# Mutating a minibinder against a PadR family transcriptional regulator

The target is a PadR family transcriptional regulator: MALPKSELPQGTLDMLILRVVALGPIHGYAIAQRIRQISRYSLQVMQGSLYPALHRLENKGRLAAEWRESDTGREAKFYRLTPKGRAQLRAETANWTRLSKKIAFFLRAAEGETA

The starting minibinder: MSKEELKRGAELLKEIEKREENKEVREGAKLLRQLFEALGKGKEEGKEFVKNLSGEDKFLIEAFLNLKKMGKVKMSDEDFELLIEIIKRFIEEN

The two are predicted to dock like this:
Amino acid sequence: MALPKSELPQGTLDMLILRVVALGPIHGYAIAQRIRQISRYSLQVMQGSLYPALHRLENKGRLAAEWRESDTGREAKFYRLTPKGRAQLRAETANWTRLSKKIAFFLRAAEGETA
Amino acid sequence: MSKEELKRGAELLKEIEKREENKEVREGAKLLRQLFEALGKGKEEGKEFVKNLSGEDKFLIEAFLNLKKMGKVKMSDEDFELLIEIIKRFIEEN
């Protein structure tokens, strides 16, 4: 299912990236795979959407890059979470949790109402 | 794809590799230059090079393409279209 059809809301990809990178330093190729694995392949990360998000998060200081030599002798770019990135992850996770609880409450309460 | 076009692509990528300040651009250019050089030796050498690309390598190539689209790589549109053709032919299509 393509991302436009499975619709990650704007900004949700950033939170998922931060969540994955919080598990430990990771190269960019593996981030999309980890999102798919953790979601049990229920979330689609579109080719072409990942790099712009990583670039943006790095430019805003939420991710830092570390270059490591790979097994092929070439350098690979690894991302790690910065303090600003950790703060953003905490804030966005709390906001999502808070919103989810409010919506769940509303939906349950509305079922007890009459038109 | 002619040997002259492959040589031109490799020389262009070598210049980008030398001059670009952005390390992602340099590393992506290095990988693409090596692909062009392998293809210049023969089609089978090019296929073997692509077969041995890691996911990390492919990500660096993707990063290069994105940085070019963002205007972070100085390259003519003609040269970029040549790179795209080669990438589609040899990396994305197998």

None of these binders has been made or tested, so all structures and binding effects are computed predictions.

## Leu31Asp/Phe59Leu

Would you keep Leu31Asp/Phe59Leu or drop it?

Prediction: Drop it; binding suffers badly. In the starting binder, Leu31 rests against target Arg74, while Phe59 nestles among target Gly28, Tyr29, Leu50, Tyr51 and Leu54. The mutant cannot be placed reliably, perhaps because leucine underfills that site, though Asp31 may also contribute. The starting sequence remains the template, the best design so far.

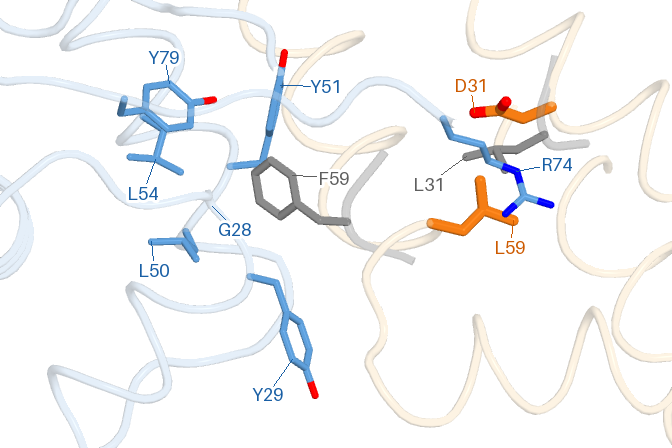
Phe59Leu and Leu31Asp on the earlier pose near target Tyr29, Tyr51 and Arg74, with old side chains gray, new ones orange and target residues blue. Here and below, any dashes link polar atoms that lie close in one sampled model; the text goes by what most predictions agree on, which may be fewer bonds.

## Lys23Arg/Glu56Arg

Good or bad for binding: Lys23Arg/Glu56Arg?

Prediction: Good. Binder Arg23 preserves lysine's contact with target Trp67 and salt bridge to Glu75. Position 56 trades a hydrogen bond to target His27 for one to the Glu75 backbone, despite nearing positively charged Arg74. That target arginine gains a hydrogen bond from binder Ser54 and loses touch with Leu31. Either mutation could be responsible, and both enter the template.

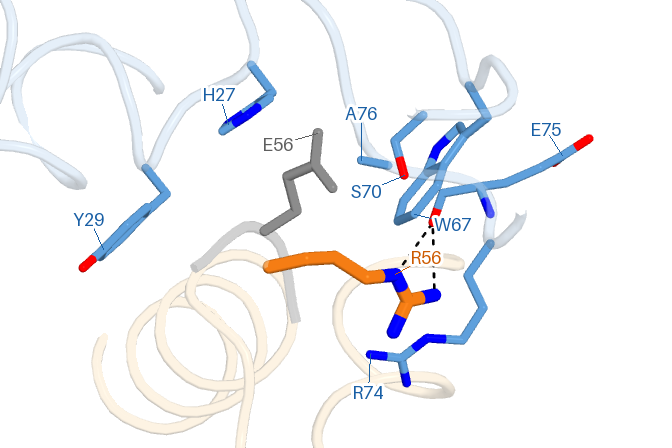
Glu56Arg with target His27, Arg74, Glu75 and Ala76.

## Phe59Lys/Met70Trp

Would Phe59Lys/Met70Trp tighten or loosen the grip on the target?

Prediction: Loosen it greatly. No dependable binding arrangement emerges. Lysine brings a charge into Phe59's largely hydrophobic site, and tryptophan adds bulk where Met70 meets target Pro52 and His55. Either could spoil the fit.

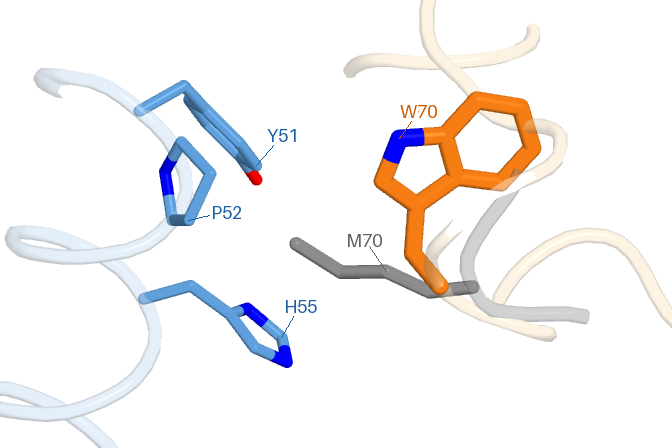
Met70Trp on the earlier pose, beside target Tyr51, Pro52 and His55.

## Phe59Trp/Lys72Ser

After Phe59Trp/Lys72Ser, does the binder hold the target more or less avidly?

Prediction: Far less avidly, it seems. The complex becomes uncertain. Binder Lys72, in a loop, only grazes target His55, so suspicion falls on position 59, where tryptophan may be too large despite being aromatic.

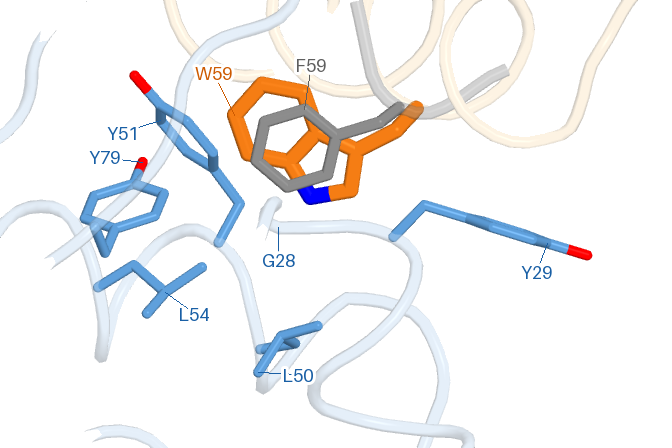
Phe59Trp on the earlier pose, among target Tyr29, Tyr51 and Leu54.

## Gly55Met/Asp57Glu

Is Gly55Met/Asp57Glu one to keep or drop?

Prediction: Drop it; binding falls sharply. In the template, Gly55 skims target Tyr29 and Asp57 forms a salt bridge with target Arg74. The mutant has no trustworthy placement. Glutamate keeps the charge but may reach too far, or methionine may crowd its surroundings.

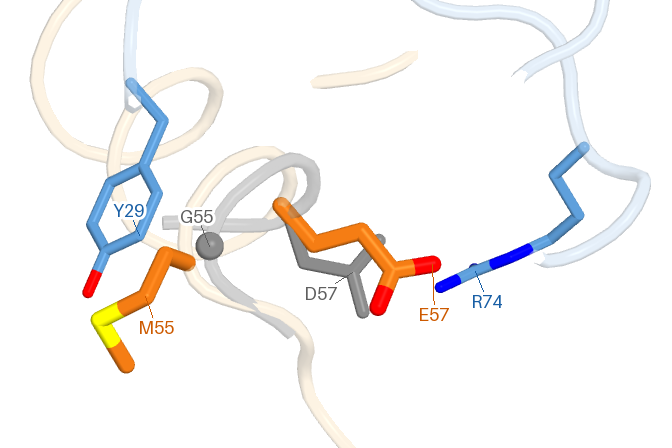
Gly55Met and Asp57Glu on the earlier pose, with target Tyr29 and Arg74.

## Arg23Ile

Is Arg23Ile good or bad for binding?

Prediction: Very bad. Binder Arg23 lies against target Trp67 and pairs with Glu75, and this mutation alone leaves the binding mode unresolved. Lysine and arginine both offer a long chain with a positive tip, which short, uncharged isoleucine probably cannot replace.

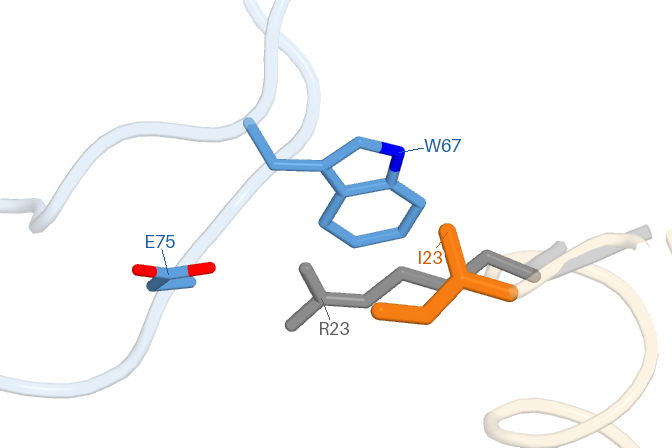
Arg23Ile on the earlier pose, with target Trp67 and Glu75.

## Asn66Gln

Does Asn66Gln tighten or loosen the binder's hold?

Prediction: It tightens it. Both amides sit against target Tyr51 and Pro52, so the contacts do not explain the gain. Glutamine's extra carbon may allow a more comfortable fit. Gln66 joins the template.

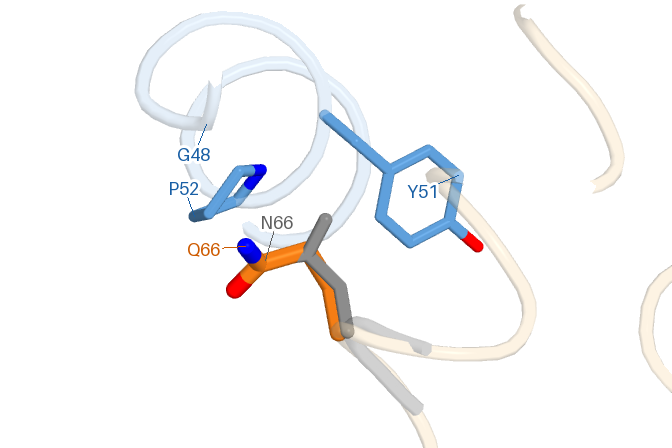
Asn66Gln with target Gly48, Tyr51 and Pro52.

## Asp57Glu/Glu62Gln/Lys72Asn

With Asp57Glu/Glu62Gln/Lys72Asn, is binding more or less avid?

Prediction: Much less avid, apparently. No convincing complex forms. Template Glu62 only brushes target Gln47, Gly48 and Tyr51, and Lys72 is similarly peripheral. Asp57Glu again accompanies a large loss, hinting that the bridge to target Arg74 needs the shorter acid, though that mutation is never tried alone.

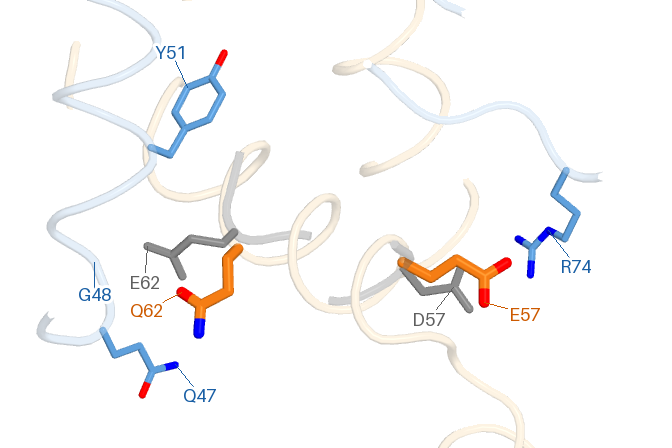
Glu62Gln and Asp57Glu on the earlier pose, with target Gln47, Gly48, Tyr51 and Arg74.

## Leu60Ile/Lys72Glu

Should Leu60Ile/Lys72Glu stay or go?

Prediction: It should go; binding suffers heavily. Binder Glu72 gains a hydrogen bond to target His55, but Ile60 loses leucine's contact with target Trp67. Binder Arg56 also shifts its hydrogen bonding from the target's Glu75 backbone to Ser70 and Thr72. Isoleucine branches closer to the backbone than leucine, and the lost packing plausibly outweighs the new bonds.

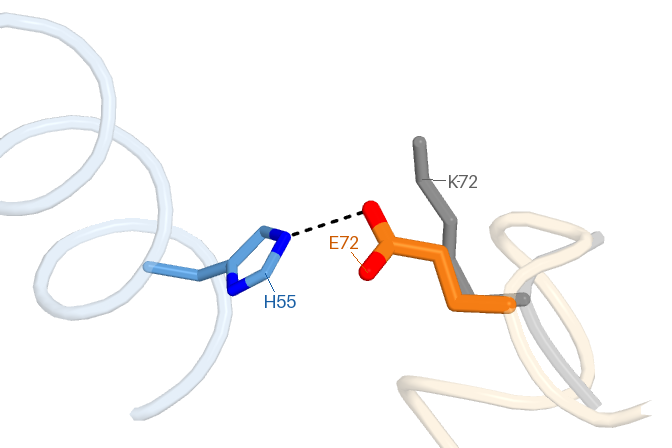
Lys72Glu with target His55.

## Glu24Met/Ala63Phe/Lys72Ser

Good or bad for binding: Glu24Met/Ala63Phe/Lys72Ser?

Prediction: Bad, by a wide margin. Template Glu24 hydrogen-bonds to target Tyr51 and forms a salt bridge with Lys77, while Ala63 tucks against the same tyrosine. The mutant sits differently, with Met24 on target Ser6 and Leu43, Phe63 on Leu8, Thr12, Leu43 and Trp96, and Ser72 on Pro9. Losing the acid and adding a ring may make the original site untenable.

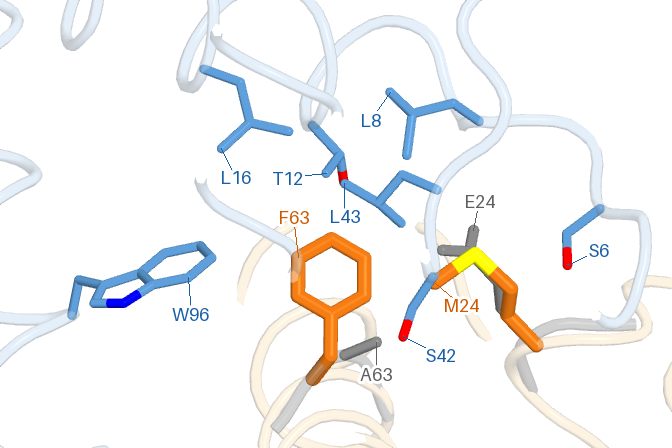
Glu24Met and Ala63Phe near target Ser6, Leu8, Leu43 and Trp96, with the old binder laid onto the new pose.

## Gly55Lys

Would Gly55Lys strengthen or weaken the grip?

Prediction: Weaken it severely. Glycine's glancing contact with target Tyr29 gives way to a binder with no settled position. A long side chain may be hard to accommodate in this template, but the contacts offer no clear cause.

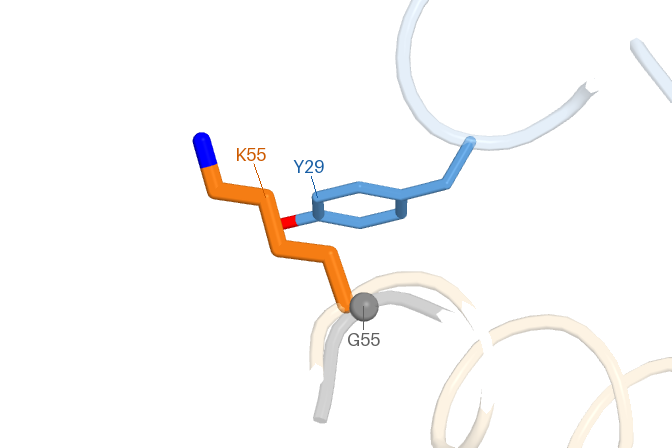
Gly55Lys on the earlier pose, beside target Tyr29.

## Glu62Tyr/Gln66Leu

After Glu62Tyr/Gln66Leu, is the target bound more or less avidly?

Prediction: Far less avidly, it appears. Both binder positions lie near target Tyr51 in the template, and the mutant's placement is uncertain. This edge may prefer polar side chains, although the two effects cannot be separated.

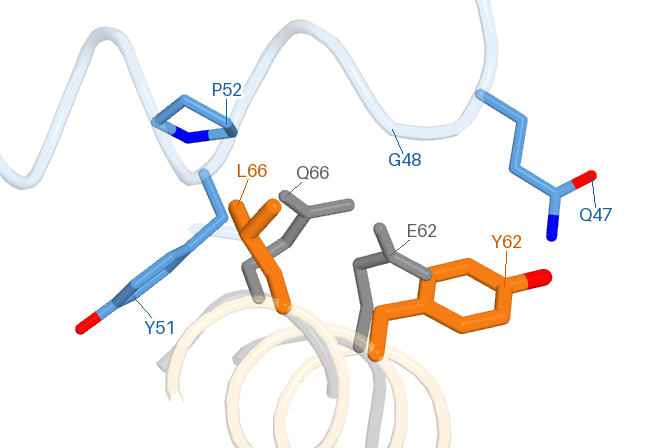
Glu62Tyr and Gln66Leu on the earlier pose, with target Gln47, Gly48, Tyr51 and Pro52.

## Leu39Ala/Gly55Lys/Lys72Glu

Would you keep or drop Leu39Ala/Gly55Lys/Lys72Glu?

Prediction: Keep it; binding improves. Binder Lys55 and Arg56 now lean on target Tyr29, and Glu72 hydrogen-bonds to target His55. Position 39 has no lasting target contact before or after.

Gly55Lys alone and Lys72Glu with Leu60Ile both bring large predicted losses, so context matters. Ala39 might adjust the binder's internal packing, or Glu72 might steady a pose that suits Lys55. All three mutations pass into the template.

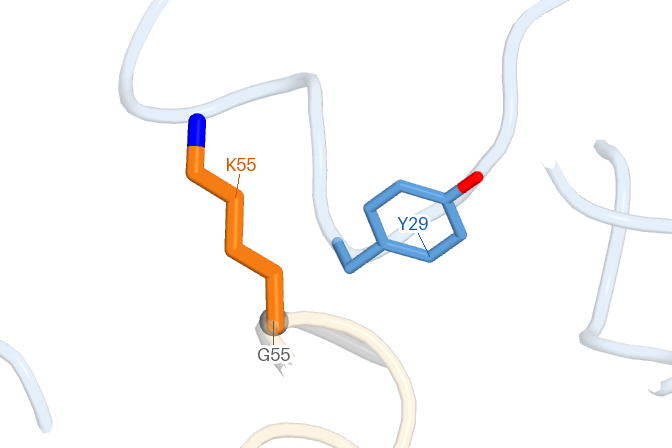
Gly55Lys with target Tyr29.

## Glu21Pro

Is Glu21Pro good or bad for binding?

Prediction: Neither good nor bad. Neither residue engages the target from this binder loop, which seems to tolerate proline's rigid backbone. The template keeps Glu21.

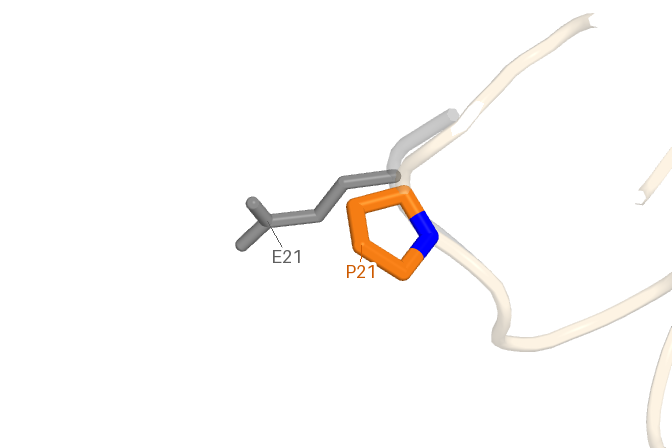
Glu21Pro, with no target residue close enough to draw.

## Glu62Ser/Ala63Gln

Would Glu62Ser/Ala63Gln tighten or loosen the grip?

Prediction: Loosen it considerably. The mutant lacks a credible bound position. Like phenylalanine earlier, glutamine may be too big for the spot where binder Ala63 meets target Tyr51. Removing Glu62, which skirts target Gln47 and Gly48, could also matter.

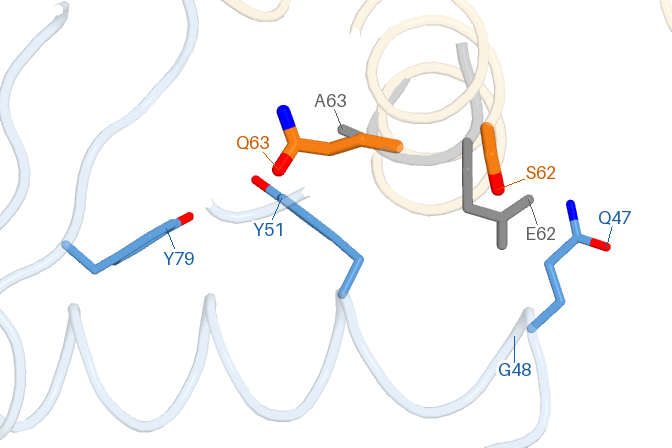
Ala63Gln and Glu62Ser on the earlier pose, with target Gln47, Gly48, Tyr51 and Tyr79.

## Leu35Phe

After Leu35Phe, does the binder bind more or less avidly?

Prediction: Much less avidly, it seems. Neither side chain makes sustained contact with the target, yet binder Gln66 loses a hydrogen bond that the current template makes to the target's Gly48 backbone. The effect is presumably indirect, perhaps through disturbed helix packing. Leu35 stays.

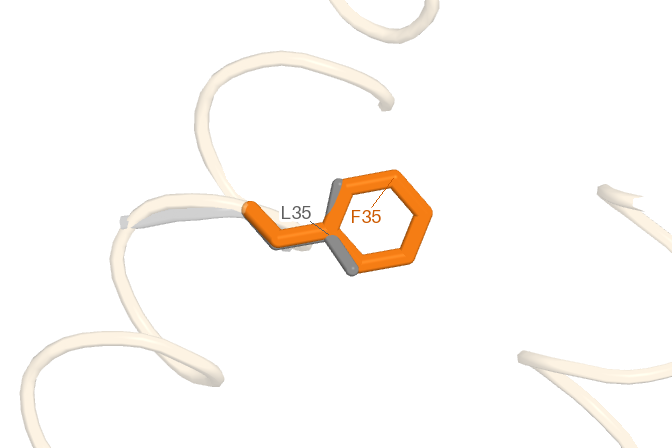
Leu35Phe, with no target residue near enough to show.

## The final design

The best design carries Lys23Arg/Leu39Ala/Gly55Lys/Glu56Arg/Asn66Gln/Lys72Glu and is predicted to bind far better than the starting binder.

Its sequence: MSKEELKRGAELLKEIEKREENREVREGAKLLRQLFEAAGKGKEEGKEFVKNLSKRDKFLIEAFLQLKKMGEVKMSDEDFELLIEIIKRFIEEN

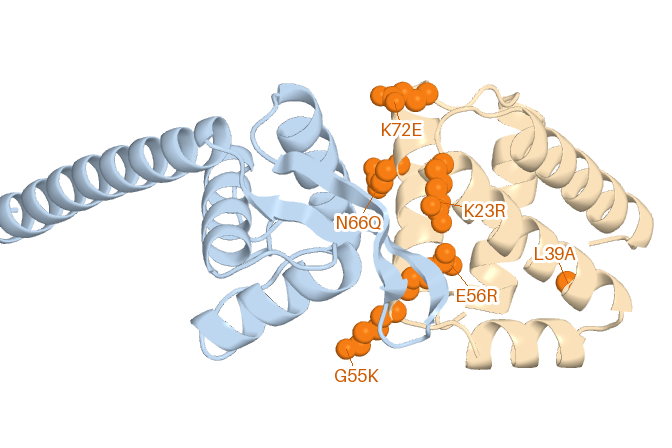
The final complex, with the target pale blue, the binder pale orange and the mutated side chains as orange spheres.

## What this target wants from a binder

The predictions favor closely fitted hydrophobic residues along the binder's fourth helix: Phe59 among target Gly28, Tyr29, Tyr51 and Leu54, Leu60 on Trp67, small Ala63 against Tyr51, and Leu67 and Met70 by His55.

They also favor polar partners of the right charge and length. On the second helix, Arg23 pairs with target Glu75 and Glu24 with Lys77 and Tyr51, and both join binder Glu27 against Trp67. Elsewhere, binder Asp57 pairs with target Arg74, while Arg56 and Gln66 hydrogen-bond to the target's backbone. Lys55 on target Tyr29 and Glu72 on His55 are favored as a set with Ala39.

The predictions argue against a short hydrophobic residue at binder position 23, phenylalanine at 35, and Lys55 alone. With less certainty, because these mutations come in combinations, they disfavor replacing Glu24, Phe59, Leu60 or Glu62, lengthening Asp57 and enlarging Ala63.